The target is Protein GrpE from Bacillaceae.

Target sequence: MEEKDITNDEAKHEAGTEEANAAEEKPENDNNEVEAKDKQEETAKEAEEIAELKASLEKTTKEKEEFYERLLRLQAEFDNYKKRTLKEKQADQKYKAQELVTALLPVLDNFERALQVKATEETKSLLDGITMVYRQFLDALKEQGVSVIESVGKEFDPNFHHAVMQAEVEDKPSNTVIEELQKGYMLKDRVIRPAMVKVNK

Starting binder sequence: SKEEEEKLIKFAFIKLLLIAVVPKVKNPKVKKILEELYEEIENKDLSIEEMKELLEKYRKKNKGSKVIDFIVEIAFIFLQ

The two are predicted to dock like this:
């Protein structure tokens, strides 16, 4: 069996240029002219939709980048302010970011509450977007030495926890953290805010 | 002042909220409404009370939109 037909397909591929030319439009027929207009309109519609989507994507991406840059500039402005005020001798560079982090703790609390808002099928993807930002924010803080204080299931420790309620749960040891009411945070080895907890009696 | 710093932070995170959710909104009419809200926040020097009024205006004008109700509810959380 000869595979020469495949080789002859190479010659047909070269004649494909003439097939493109053979797409000569002779729209004498009103049906052909209407059908050609419909196809041209559909293609123009698709091209317009693609261009609109590309423009919208580019605009949204640029806005995201601009907002991220504004957050970075805000952080840089705080760092520059601290640098100027620390031009005097400062012994504890280890906790340089404490003022900034303390100001951001209410934002972390607000993220925690926002993530608990009940999502519908229509809003679940929006909640996922918020979750992603929260994780990125928390990861950035962790790189700066911020960590969450462990609480539920741990023994109460007044250096890390603030007991605001007591409970009597028979199945758990005395002086055990039963519930976390508000997250606590550390900056490196310093407690910047204790966890607010309910403790077993 | 601490009051102005707190406002700046709150508004920055409300704008971040809008940037994070707009690409995920499927309904183009709702997406456009949220983009308009972002532009009003960006282009006006609002007080916290004026921001609350703006958010309520958008919620009331767009009754029945679960997406806008959700976003406004979260934005109010960030204003606390």
């Amino acid at each position: 069996m000869e595979e020469k037909d495949i080789t002859n397909d190479e010659a047909k591929h070269e004649a494909g240029t003439e097939e493109a030319n053979a797409a000569e439009e002779k729209p004498e027929n009103d049906n052909n002219e209407v059908e050609a207009k419909d196809k041209q309109e559909e293609t123009a519609k698709e091209a317009e939709e693609i261009a609109e989507l590309k423009a919208s994507l580019e605009k949204t991406t640029k806005e995201k980048e601009e907002f991220y840059e504004r957050l970075l500039r805000l952080q840089a402005e705080f760092d520059n302010y601290k640098k100027r005020t620390l031009k005097e001798k400062q012994a504890d560079q280890k906790y340089k970011a404490q003022e900034l982090v303390t100001a951001l703790l209410p934002v972390l609390d607000n993220f925690e509450r926002a993530l608990q808002v009940k999502a519908t099928e229509e809003t679940k993807s929006l909640l996922d977007g918020i979750t992603m930002v929260y994780r990125q924010f928390l990861d950035a803080l962790k790189e700066q030495g911020v960590s969450v204080i462990e609480s539920v299931g741990k023994e109460f420790d007044p250096n890390f926890h603030h007991a605001v309620m007591q409970a009597e749960v028979e199945d758990k040891p005395s002086n055990t953290v039963i519930e976390e009411l508000q997250k606590g945070y550390m900056l490196k080895d310093r407690v910047i805010r204790p966890a607010m907890v309910k403790v077993n009696k | 002042s601490k009051e102005e710093e707190e406002k700046l932070i709150k508004f920055a995170f409300i704008k971040l909220l809008l940037i994070a959710v707009v690409p995920k909104v499927k309904n183009p009419k709702v997406k456009k409404i949220l983009e308009e809200l972002y532009e009003e926040i960006e282009n006006k020097d609002l007080s916290i009370e004026e921001m609350k009024e703006l958010l309520e205006k958008y919620r009331k004008k767009n009754k029945g939109s679960k997406v806008i109700d959700f976003i406004v509810e979260i934005a109010f959380i960030f204003l606390q």

All structures and outcomes here are computed predictions, and none has been measured in an assay.

Round 1 makes two substitutions in the binder, E42R+F70L. E42, in helix 2, has no stable contact with the target, whereas F70, in helix 4, rests against the target's V117, T123, L126, L127 and I130. The variant ranks far worse than the starting design, which remains the parent, the design on which the next round builds. No reliable complex is predicted, so there are no new contacts to inspect. Leucine is hydrophobic but smaller than phenylalanine and may leave this mostly nonpolar patch underfilled, although the charge reversal at position 42 could also contribute.

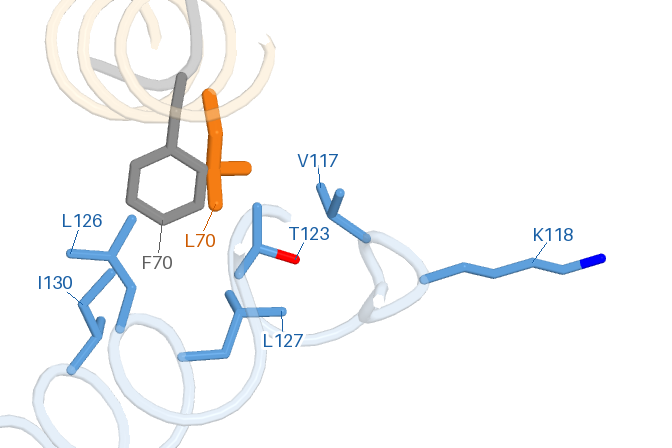
F70L is shown with the old side chain in gray, the new one in orange, and target residues including V117, T123, L126, L127 and I130 in blue. Only one of the repeated predictions is pictured each time, with dashes for its possible hydrogen bonds; the text goes by what most predictions agree on, which may be fewer bonds.

Round 2 tries L16M in helix 1 of the binder, where the leucine lies against the target's V133. The ranking is essentially unchanged, and the parent is kept. Methionine only grazes V133. The two side chains are hydrophobic and similar in size, and the result suggests that close packing between this position and V133 matters little.

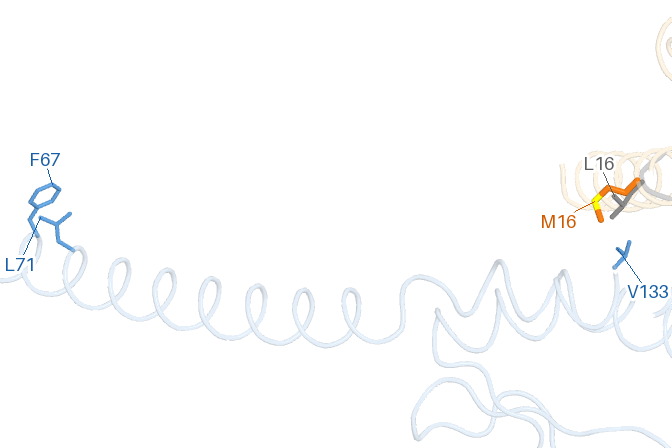
L16M is shown with the target's F67, L71 and V133.

In round 3 the substitution is K15I, at a helix 1 lysine that makes no consistent contact with the target. The predicted effect is negative, so the lysine stays. The variant cannot be placed on the target with confidence, and the contacts do not explain why. A position with no steady partner is not necessarily free to change.

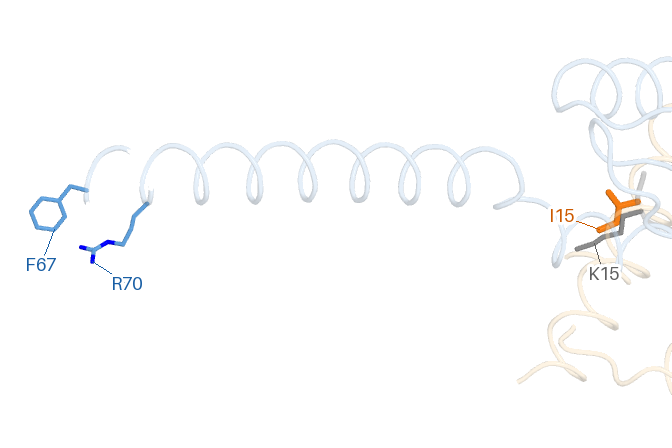
K15I is shown with the target's F67 and R70.

Round 4 tests I77V in helix 4. The binder's I77 sits against the target's N110 and R113, and its backbone forms a hydrogen bond with N110. This variant ranks far worse and is dropped. Its position on the target is uncertain. Valine has the same backbone groups and the same β-branching as isoleucine but is one carbon shorter, so the likely cost is lost side-chain packing. Even polar residues such as asparagine and arginine offer carbon surfaces for a hydrophobic neighbor to cover.

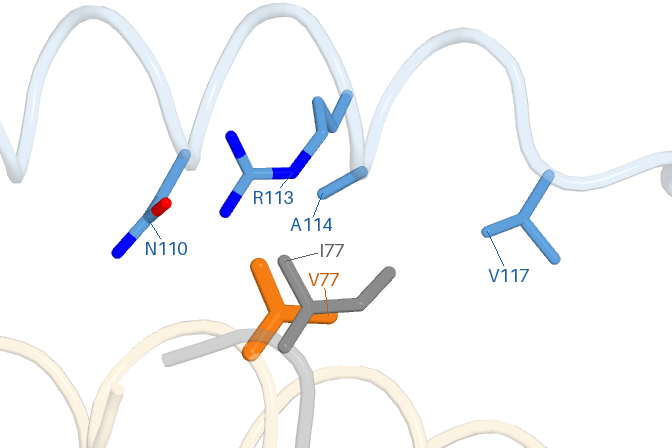
I77V is shown with the target's N110, R113, A114 and V117.

Round 5 combines two helix 1 substitutions, E5M+K24R. The binder's E5 has no regular partner on the target, and its K24 lies over the target's G129. Together they rank better, and the double variant becomes the parent. M5 brushes the target's A103, while R24 keeps the contact with G129. Methionine may add a little nonpolar contact, and arginine's flat guanidinium group may lie well on the helix surface that a glycine leaves open. Since the two arrive together, neither can be given the credit.

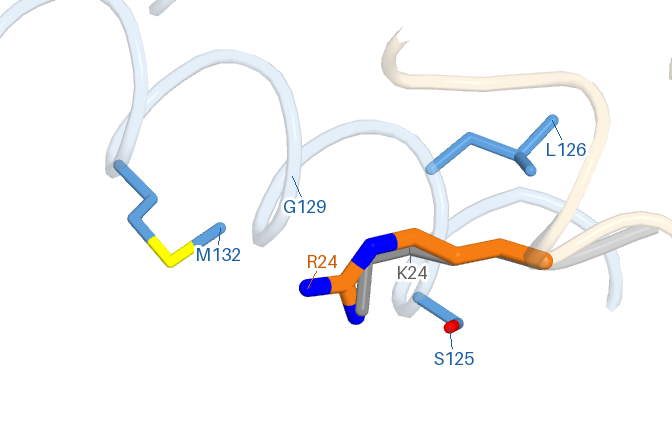
K24R is shown with the target's S125, L126, G129 and M132.

Round 6 takes the binder's new arginine, which covers the target's G129, and makes R24Y. The design ranks worse than the parent, and R24 is retained. Tyrosine reaches the target's S125 and L126 as well as G129, but elsewhere the binder's F70 loses contact with the target's I130. One reading is that the rigid ring shifts the binder slightly, trading a buried contact for peripheral ones, whereas flexible lysine or arginine can adapt. The loss of positive charge may matter too. A substitution has to be judged across the whole interface.

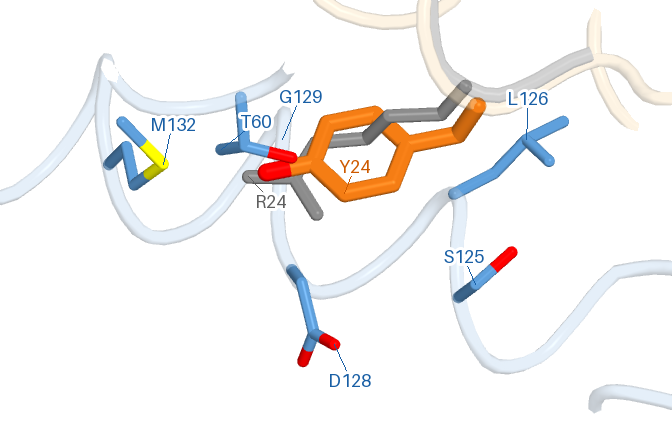
R24Y is shown with the target's S125, L126, D128, G129 and M132, with the old binder superimposed on the new pose.

Round 7 makes F70A on its own, replacing the helix 4 ring that spans the target's V117, T123, L126, L127 and I130. The predicted effect is strongly negative, and the parent stands. No dependable binding mode emerges. Alanine suits a helix well, so the loss probably comes from the interface, where a methyl group cannot fill the space the ring occupied.

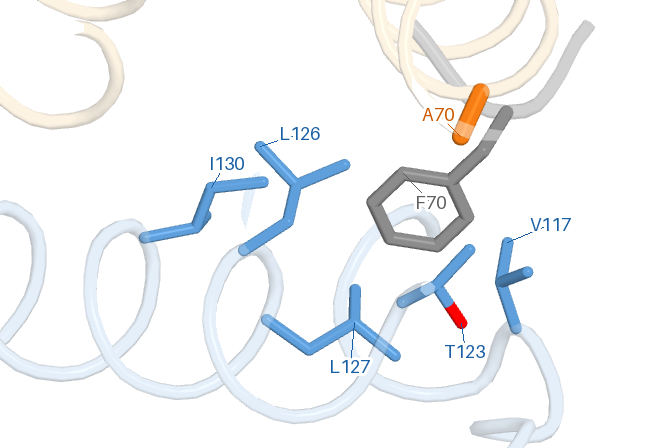
F70A is shown with the target's V117, T123, L126, L127 and I130.

Round 8 turns to F78W, near the end of helix 4. In the parent, F78 nestles against the target's V107, N110 and F111. With tryptophan the design ranks far worse, so phenylalanine is kept. The prediction does not settle on a complex. Tryptophan preserves aromatic character, but its double ring is larger and carries a polar NH group. The site plausibly fits phenylalanine closely and has no room for more.

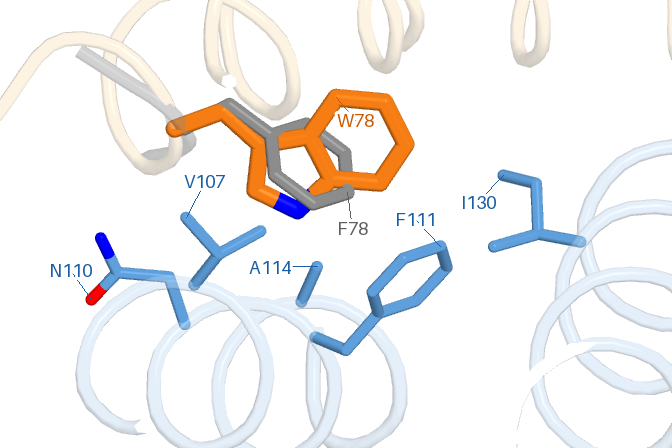
F78W is shown with the target's V107, N110, F111, A114 and I130.

In round 9, F70K puts a lysine where the binder's phenylalanine meets the target patch formed by V117, T123, L126, L127 and I130. The result ranks far below the parent and is discarded. There is no trustworthy pose to examine. Lysine has length and some hydrocarbon surface, but it lacks the breadth of a ring, and burying its charge among these mostly nonpolar residues would be expected to cost binding energy.

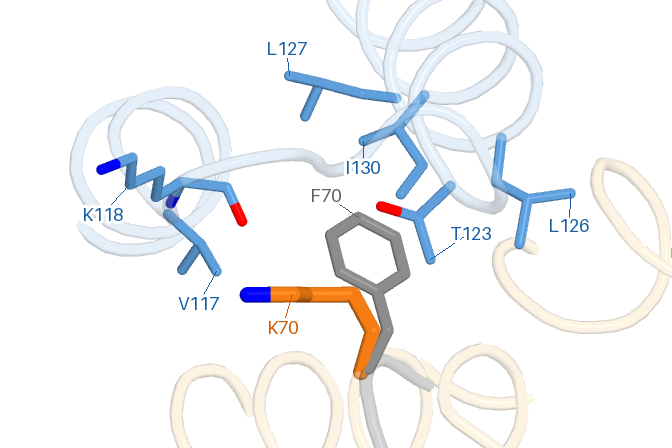
F70K is shown with the target's V117, K118, T123, L126, L127 and I130, with the variant superimposed on the earlier design's pose.

Round 10 tries F70I, offering a branched hydrocarbon to the same target residues that the ring touches, from V117 to I130. Here the predicted effect is large and negative, and F70 remains. The binder again has no well-defined placement. Isoleucine adds no charge, so hydrophobicity alone appears insufficient. In line with the leucine variant of round 1, the patch seems to need the reach and flat shape of the ring.

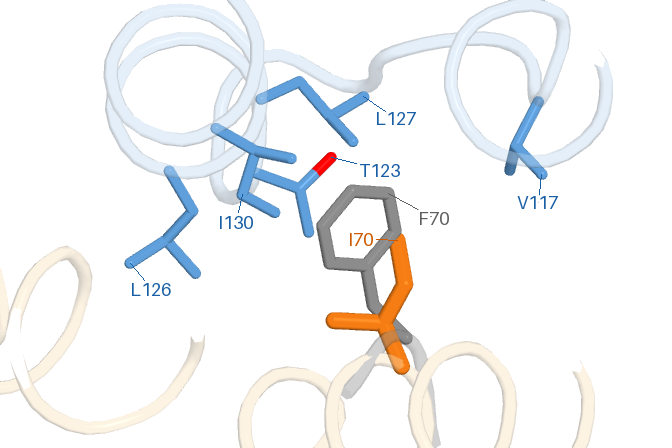
F70I is shown with the target's V117, T123, L126, L127 and I130.

Round 11 is F70S, which exchanges the ring lying on the target's L126, L127, I130 and their neighbors for a small hydroxyl-bearing side chain. It ranks far worse and is not carried forward. No convincing complex is found. Serine offers neither bulk nor much nonpolar surface, and the simplest inference covering all the replacements at position 70 is that none fills the patch as phenylalanine does.

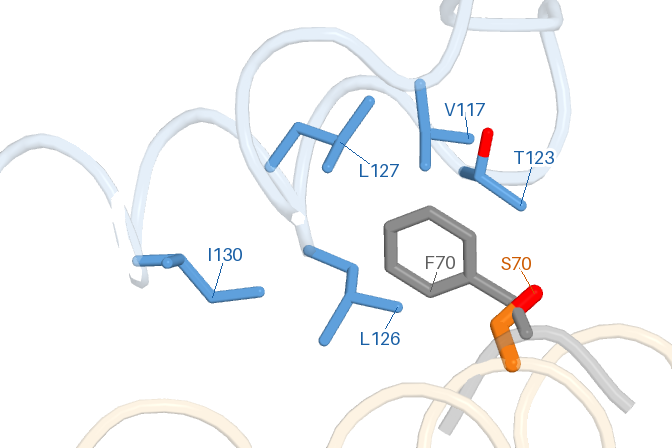
F70S is shown with the target's V117, T123, L126, L127 and I130.

Round 12 changes both of the binder's contacting helices with R24V+I74F. R24 lies on the target's G129, and I74, one turn along helix 4 from F70, touches the target's A114, V117 and I130. The pair ranks far worse, leaving the parent as it is. The predicted arrangement is too uncertain to give contacts. A ring at position 74 may crowd a space suited to isoleucine, and valine at position 24 gives up both length and charge. This round cannot separate those possibilities.

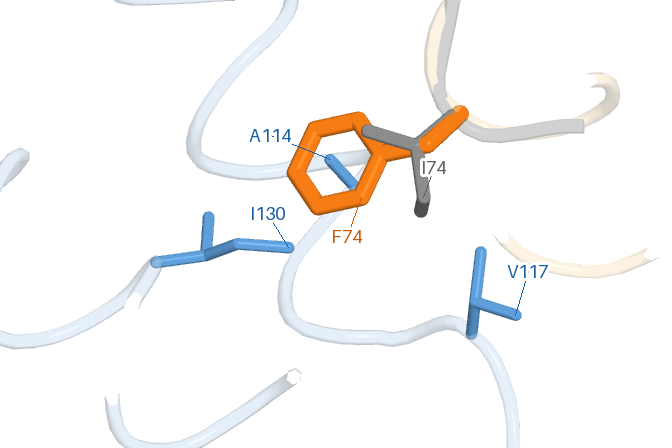
I74F is shown with the target's A114, V117 and I130, with the variant superimposed on the earlier design's pose.

Round 13 reverses a charge in helix 4 with K66E. The binder's lysine makes only glancing contact with T120, E122 and T123, in a loop of the target. The predicted effect is positive, and this variant is the new parent. E66 forms a hydrogen bond with T120 and lies against both T120 and E122, while the binder's I74 loses its contact with the target's V117. Charge alone would argue for keeping a lysine near E122. The likely explanation is that a well-placed hydrogen bond between carboxylate and threonine outweighs the repulsion, which water can soften at an exposed edge.

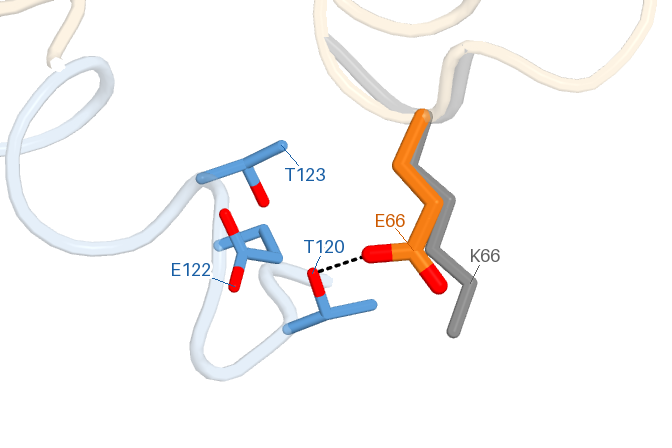
K66E is shown with the target's T120, E122 and T123, with the old binder superimposed on the new pose.

Round 14 moves one residue along to V67T, where the binder's valine leans on the target's L126. The variant ranks about level with the parent, so V67 stays. Threonine, nearly the same shape as valine, keeps the L126 contact and adds a hydrogen bond to the target's E122, but the binder's M5 no longer touches the target's A103. The gain and loss may cancel, or the new bond may be worth little because it replaces bonds to water.

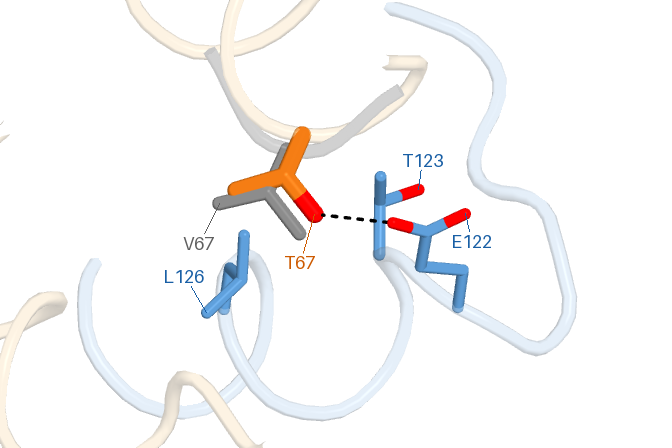
V67T is shown with the target's E122, T123 and L126.

Round 15 tests L17I in helix 1, where the binder's leucine contacts the target's I130. The design ranks far better and takes over as the parent. I17 keeps I130 and also reaches the target's F111, and the binder's I74 regains its contact with the target's V117. Leucine and isoleucine are isomers, so the gain probably comes from shape. Moving the branch closer to the backbone seems to fit the surface between F111 and I130 and may let helix 4 seat more snugly.

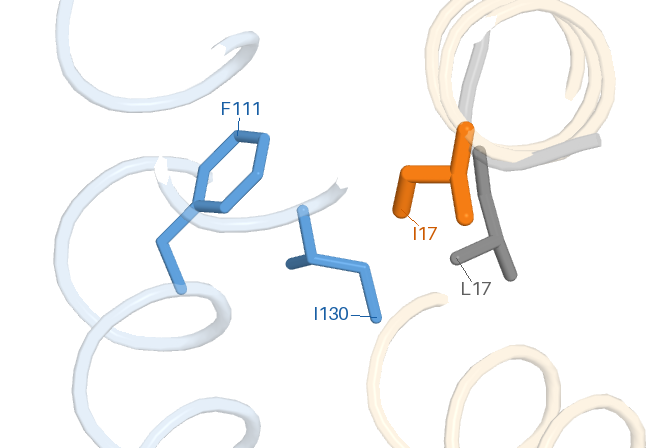
L17I is shown with the target's F111 and I130.

The best design overall carries E5M+L17I+K24R+K66E. It ranks far better than the starting design, and its interface is predicted with confidence.

Final binder sequence: SKEEMEKLIKFAFIKLILIAVVPRVKNPKVKKILEELYEEIENKDLSIEEMKELLEKYRKKNKGSEVIDFIVEIAFIFLQ

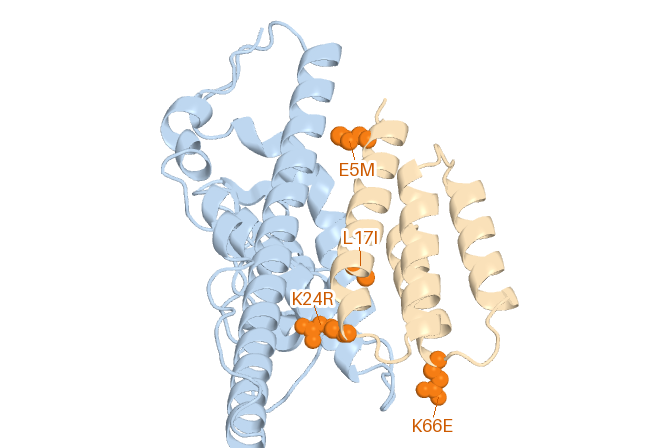
The final complex is shown with the target in pale blue, the binder in pale orange, and the side chains that differ from the start as orange spheres.

For this target, the predictions favor closely fitted hydrophobic side chains on binder helices 1 and 4, covering the target surface from V107 to F137. Phenylalanine is favored at position 70, against V117, T123, L126, L127 and I130, and at position 78, against V107, N110 and F111. Isoleucine is favored at position 17, against F111 and I130, and at position 77, against N110, R113 and A114. The binder's I74 and F13 also belong to this core, though I74 is changed only as part of a pair and F13 is untested.

Around the core, the predictions favor glutamate at position 66 for its hydrogen bond to the target's T120. They also favor the pairing of M5, near the target's A103 and F78, with a long, basic R24 over the target's G129. Position 16 accepts leucine or methionine, and position 67 accepts valine or threonine. They weigh against small, aliphatic or charged replacements for F70, a larger ring at 78, a shorter side chain at 77, tyrosine at 24 and isoleucine at 15. In the core, exact shape appears to count for more than chemical similarity.